Scientist: A histidine, the amino acid that gives HPt domains their name, lies among the helices of this site. The target is an HPt domain-containing protein from Pseudoalteromonas: MDISNLDRLQVLNEQVMHELLGDDESEINNFRQQFLQQAKSSLQKIASFYREQQFKQIKDEAHYLKTSAKAIGAERCAYYLQQLEDASLALDKAQCKNHIQSLSNEIKGVFRACSTQK

The starting binder is a nanobody, numbered sequentially rather than by an antibody scheme: QVQLQESGGGLVQPGGSLRLSCAASGFTISDAFMSWVRQAPGEGREWVSSINTGSGVTYYADSVKGRFTIARDNVKNTLYLLMDSLKSDDTAVYYCARLDIDTGRASWGQGTQVTVSS

Co-folded model of the target and the binder:
Amino acid sequence: MDISNLDRLQVLNEQVMHELLGDDESEINNFRQQFLQQAKSSLQKIASFYREQQFKQIKDEAHYLKTSAKAIGAERCAYYLQQLEDASLALDKAQCKNHIQSLSNEIKGVFRACSTQK
Amino acid sequence: QVQLQESGGGLVQPGGSLRLSCAASGFTISDAFMSWVRQAPGEGREWVSSINTGSGVTYYADSVKGRFTIARDNVKNTLYLLMDSLKSDDTAVYYCARLDIDTGRASWGQGTQVTVSS
Repeated sequence: MDISNLDRLQVLNEQVMHELLGDDESEINNFRQQFLQQAKSSLQKIASFYREQQFKQIKDEAHYLKTSAKAIGAERCAYYLQQLEDASLALDKAQCKNHIQSLSNEIKGVFRACSTQK
Repeated sequence: QVQLQESGGGLVQPGGSLRLSCAASGFTISDAFMSWVRQAPGEGREWVSSINTGSGVTYYADSVKGRFTIARDNVKNTLYLLMDSLKSDDTAVYYCARLDIDTGRASWGQGTQVTVSS
């Protein structure tokens, strides 16, 4: 993994939503909160699928959440969701575990970023 | 070339219903993050609703939740906004938008006028 490329990715790229939502802070926050609820649910499903070694289900859920992460500018989340999707396709349990942990940490990062928004 | 053409606007009484359409060309609508955004005279843009790529998870602004439904028809390559229980505050030009989730840039249609008046 190229650490310097990952370091360039933003926890939350606010410019992605600007073109769509403009200045409406309350609607931007509403959209972000809907993502966080989806992300919490998806992470719980992924953890369950991991414990049951259901790699196809991990891949499908990771792909699903990745699209939402990209839409809100959660670039680091999207990166780890891609990595998890690839590890699931390769049936690589150890990498799935690592990427699930990294993804969980990045979702917390998005939550903190949203909590500092006014 | 990406093109979006809205239609279906008009004059409707409070409590009434309306269906907006957005015909898309130059891309496959199910591969895009699609949105409805509205703008009342003299005001900034207000996000209304979005539908995600692939799975079609939907997002709604609080002001329209429970009254509006976003949908797409992949055969006709058309995005819809089904509006029920319309209120005078819903009066605006409604725009269809395609968000490029990699760059954060939006492509817009020309808009369709919705007027809710007694």

Colleague: Every structure and outcome here is a computed prediction, and none comes from an assay. The starting nanobody has no reliable placement on the target. Each mutant is compared with the template, meaning the best design so far.

Scientist: What does V57P do in CDR2?

Colleague: Predicted binding is essentially unchanged, so valine stays. The binder's placement is uncertain with either residue, leaving no contacts to interpret.

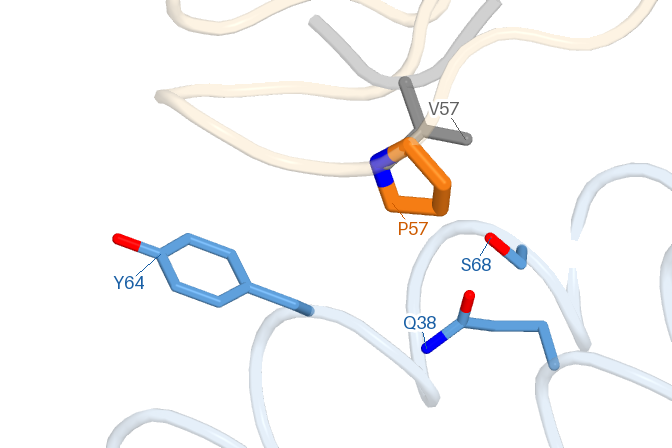
V57P is shown with the old side chain gray, the new one orange, and target Q38, Y64 and S68 blue. The close-ups each come from a single predicted structure, whose polar contacts are dashed; the discussion ignores those that don't recur across predictions.

Scientist: And V57I?

Colleague: It ranks about the same and is not kept. A slightly longer branched side chain still leaves the docking unresolved.

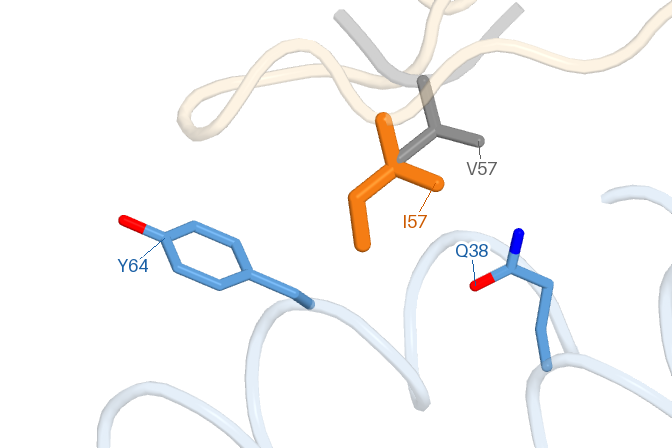
V57I is shown with target Q38 and Y64.

Scientist: What about A106Y in CDR3?

Colleague: That is a predicted gain, and this mutant becomes the template. The binder now has a defined position, with Y106 lying against target E19 and L20 and making a backbone hydrogen bond to E19. The ring probably supplies surface that alanine lacks.

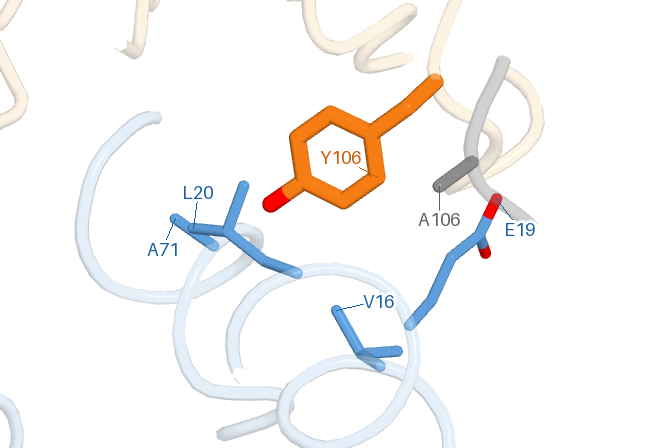
A106Y is shown with target V16, E19, L20 and A71.

Scientist: How does Y106L compare?

Colleague: It ranks worse, so tyrosine stays. The placement becomes uncertain again, suggesting that hydrophobicity alone cannot replace the ring beside target E19 and L20.

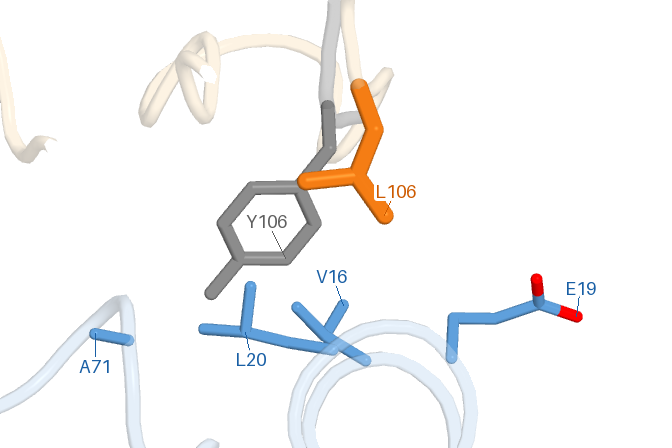
Y106L is shown with target V16, E19, L20 and A71.

Scientist: And F33L in CDR1?

Colleague: Predicted binding is reduced. Binder F33 rests against target F31, T67 and A71, whereas the leucine mutant has no dependable docking. Leucine may fill that space less well, and F33 remains.

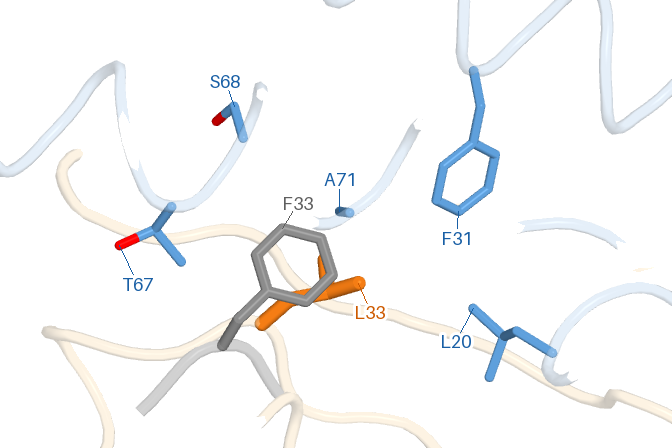
F33L is shown with target L20, F31, T67, S68 and A71.

Scientist: What happens with V57F?

Colleague: Predicted binding is greatly improved, and the swap joins A106Y in the template. Valine touches target Q38, while phenylalanine reaches Q37 as well, plausibly spreading its flat face over the glutamines. Elsewhere, binder S35 meets target L20, and binder N52 and T53 gain hydrogen bonds to target T67, although binder F33 loses touch with T67.

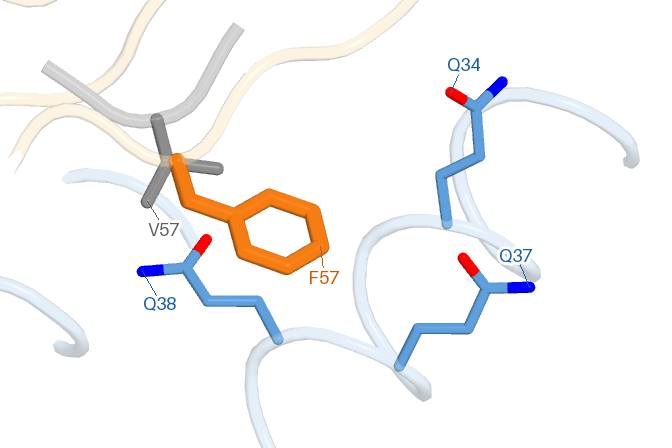
V57F is shown with target Q34, Q37 and Q38.

Scientist: And G54W, also in CDR2?

Colleague: It is a large predicted loss, so glycine stays. G54 only grazes target Y64, while tryptophan presses against target D60 and Y64. Other contacts appear, including a hydrogen bond from binder D31 to target H63, but binder N52 and T53 lose their bonds to target T67. The bulk may shift the loop, so added contact need not mean better fit.

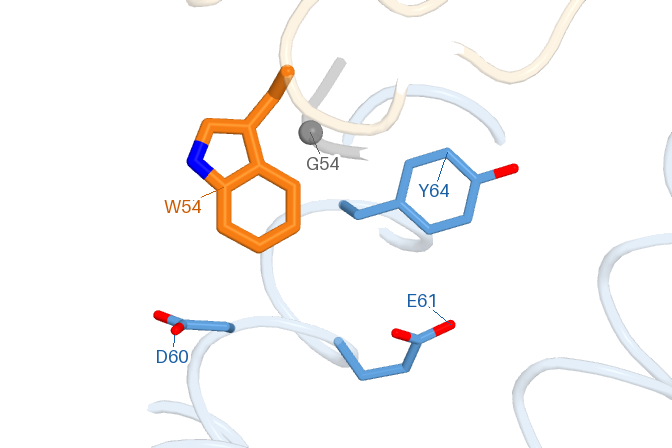
G54W is shown with target D60, E61 and Y64.

Scientist: What about S35W in CDR1?

Colleague: That swap is expected to reduce affinity sharply and is dropped. Serine touches target L20, and tryptophan adds M17 and F31. However, binder W47, S50 and Y59 lose contact with target L20, F31 and F35, respectively, and binder E46 comes near the similarly negative target E27. The large ring seems to push its neighbors out of place.

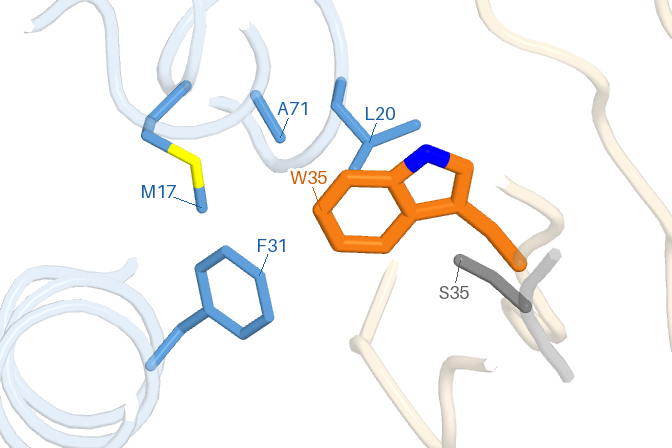
S35W is shown with target M17, L20, F31 and A71.

Scientist: How does S50V fare in CDR2?

Colleague: It ranks far worse, and serine stays. S50 sits against target F31, but with valine the binder cannot be placed reliably. There may be too little room for a branched side chain, or the hydroxyl may matter.

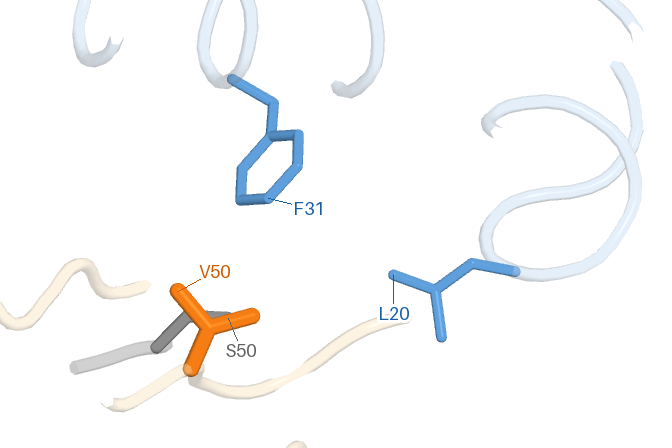
S50V is shown with target L20 and F31.

Scientist: And Y106K?

Colleague: It is predicted to be very damaging, so the template keeps Y106. Lysine still touches target E19 and L20, but the backbone hydrogen bond disappears. Binder R105 also loses its salt bridge to E19, and binder V37 and W47 part from L20. Taken with alanine and leucine, this suggests the position needs a ring, even beside an acidic residue.

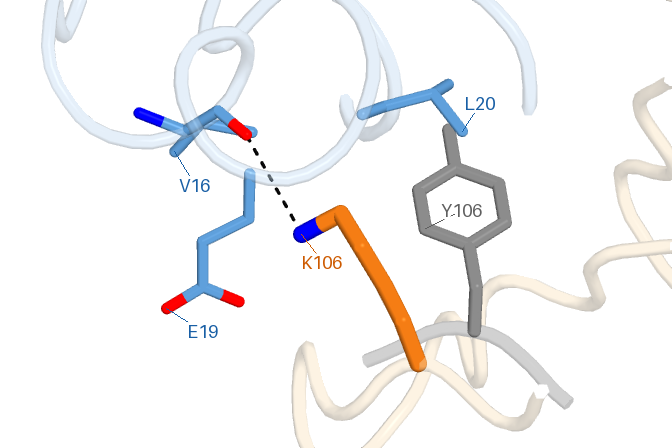
Y106K is shown with target V16, E19 and L20.

Scientist: What does F57H do?

Colleague: Predicted binding is much reduced, and F57 stays. Histidine keeps target Q38 but loses Q37. Despite some new contacts elsewhere, binder S35 and S50 separate from target L20 and F31, and binder N52 loses its bond to target T67. A smaller, more polar ring appears a poor substitute here.

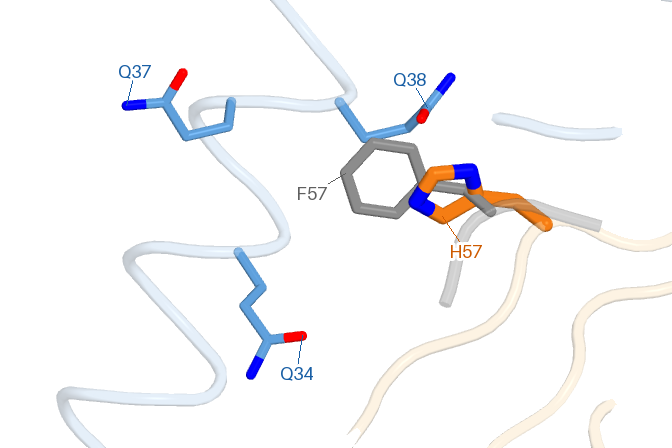
F57H is shown with target Q34, Q37 and Q38.

Scientist: What about T53V in CDR2?

Colleague: It is expected to enhance affinity and enters the template. Threonine touches and hydrogen-bonds to target T67, whereas valine, similar in shape but lacking the hydroxyl, makes no lasting target contact. Meanwhile, binder D31 meets target H63 and hydrogen-bonds to it, and binder F33 regains T67. The benefit is probably indirect, arising from how the neighboring loops settle.

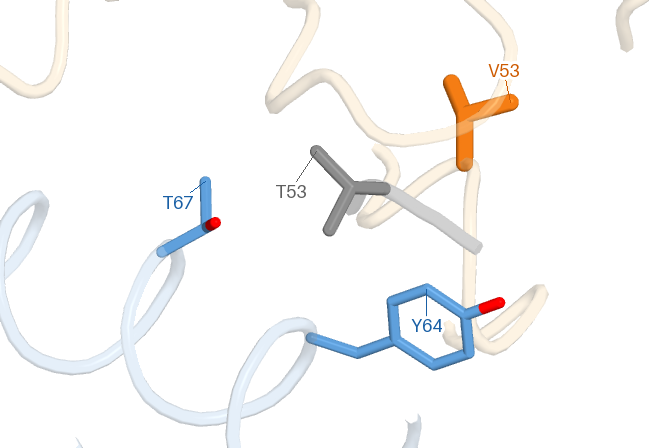
T53V is shown with target Y64 and T67.

Scientist: And next door, N52L?

Colleague: That is a predicted loss, so asparagine remains. N52 touches target Q38 and Y64 and hydrogen-bonds to target S68 and the Y64 backbone. Leucine lies against Y64 and T67, but its side chain cannot form those bonds, which likely explains the loss. Binder S55 also loses its bond to Q38, and binder F57 leaves target Q37.

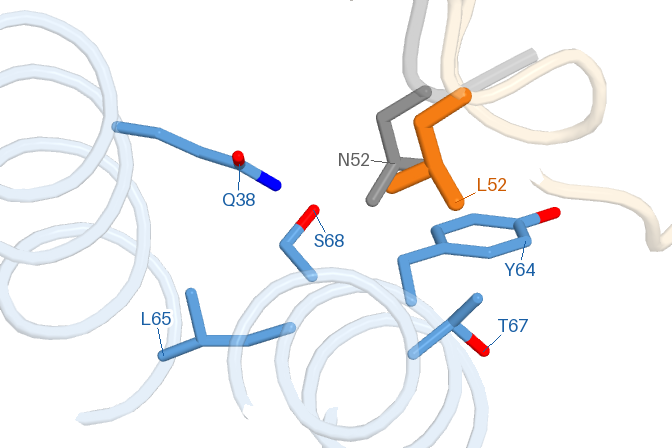
N52L is shown with target Q38, Y64, L65, T67 and S68.

Scientist: How does F33Y compare?

Colleague: It ranks far worse and is not kept. Binder F33 nestles among target F31, T67, S68 and A71, and the added hydroxyl leaves the docking uncertain. Since leucine also ranks worse, this space seems to suit a nonpolar ring of phenylalanine's size.

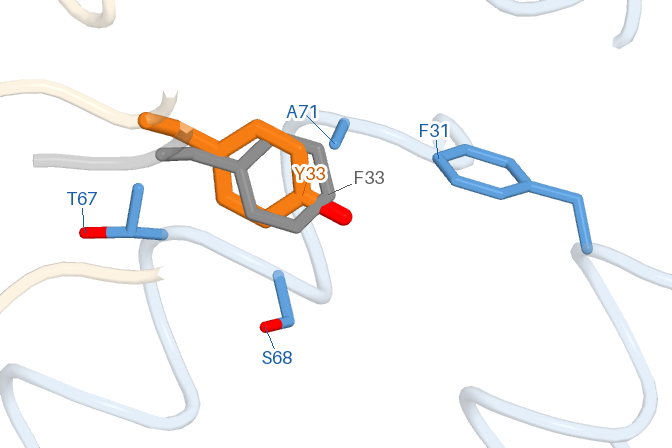
F33Y is shown with target F31, T67, S68 and A71.

Scientist: What happens with Y59T in CDR2?

Colleague: A large predicted loss follows, so tyrosine stays. Y59 spans target F31, Q34 and F35 and hydrogen-bonds to target Q38. Threonine keeps only F31 and Q34, presumably because it is too short to reach the rest. Binder F57 picks up Q34, but binder F33 loses target S68, and binder N52 no longer lies against target Q38 and Y64.

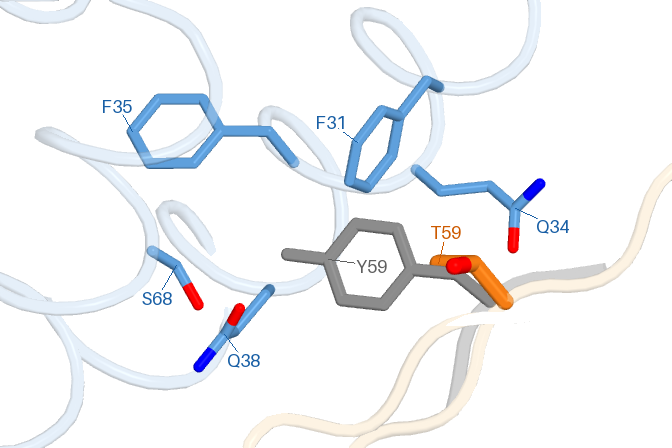
Y59T is shown with target F31, Q34, F35, Q38 and S68.

Scientist: And D31H in CDR1?

Colleague: It is predicted to be tolerated, ranking about level, and the template keeps aspartate. Binder D31 touches target H63 and Y64 and hydrogen-bonds to H63. Histidine merely brushes those residues and target T67, while binder L99 loses target K70. The contacts do not explain why this costs so little.

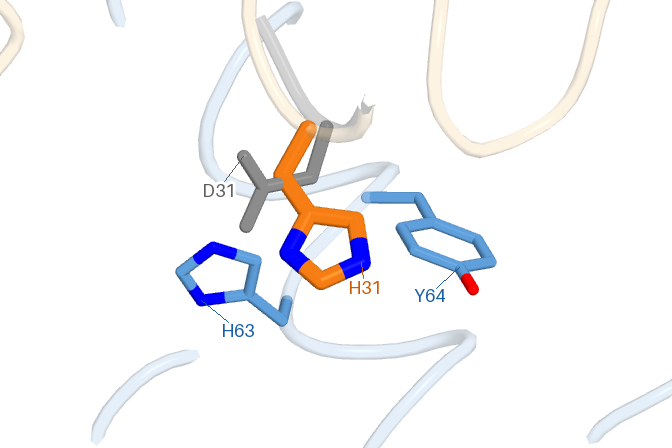
D31H is shown with target H63 and Y64.

Scientist: Which design is best overall?

Colleague: T53V+V57F+A106Y, which ranks far better than the start and has a confidently predicted interface. Its sequence is: QVQLQESGGGLVQPGGSLRLSCAASGFTISDAFMSWVRQAPGEGREWVSSINVGSGFTYYADSVKGRFTIARDNVKNTLYLLMDSLKSDDTAVYYCARLDIDTGRYSWGQGTQVTVSS

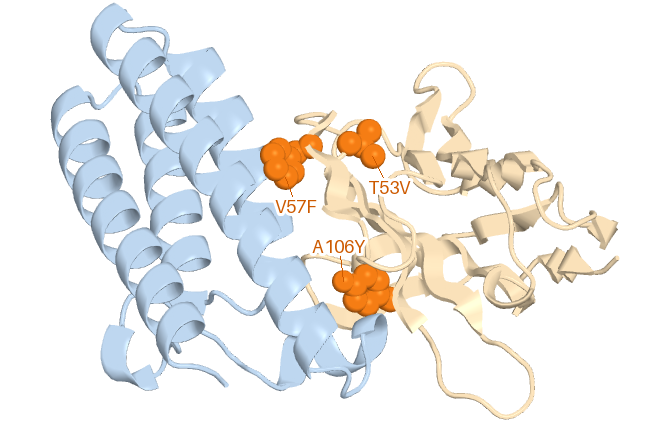
The final complex shows the target in pale blue and the binder in pale orange, with side chains that differ from the start as orange spheres.

Scientist: So what does this target want from a binder?

Colleague: The predictions favor aromatic side chains laid across its helices: binder F33 among target F31, T67, S68 and A71, binder F57 over target Q37 and Q38, binder Y59 along target F31, Q34 and F35, and binder Y106 against target E19 and L20.

They also favor asparagine at binder position 52, bonding to target S68 and the Y64 backbone. In the modelled interface, binder R105 pairs with target E19, and framework residues V37 and W47 cover target L20, though no swap tests them directly.

Around these anchors, the predictions favor keeping binder S35, S50 and G54 small, with valine over threonine at position 53, while position 31 accepts aspartate or histidine. They argue against tryptophan at 35 or 54, valine at 50, leucine at 52, a hydroxyl on F33, and trading the aromatic anchors for smaller or charged side chains.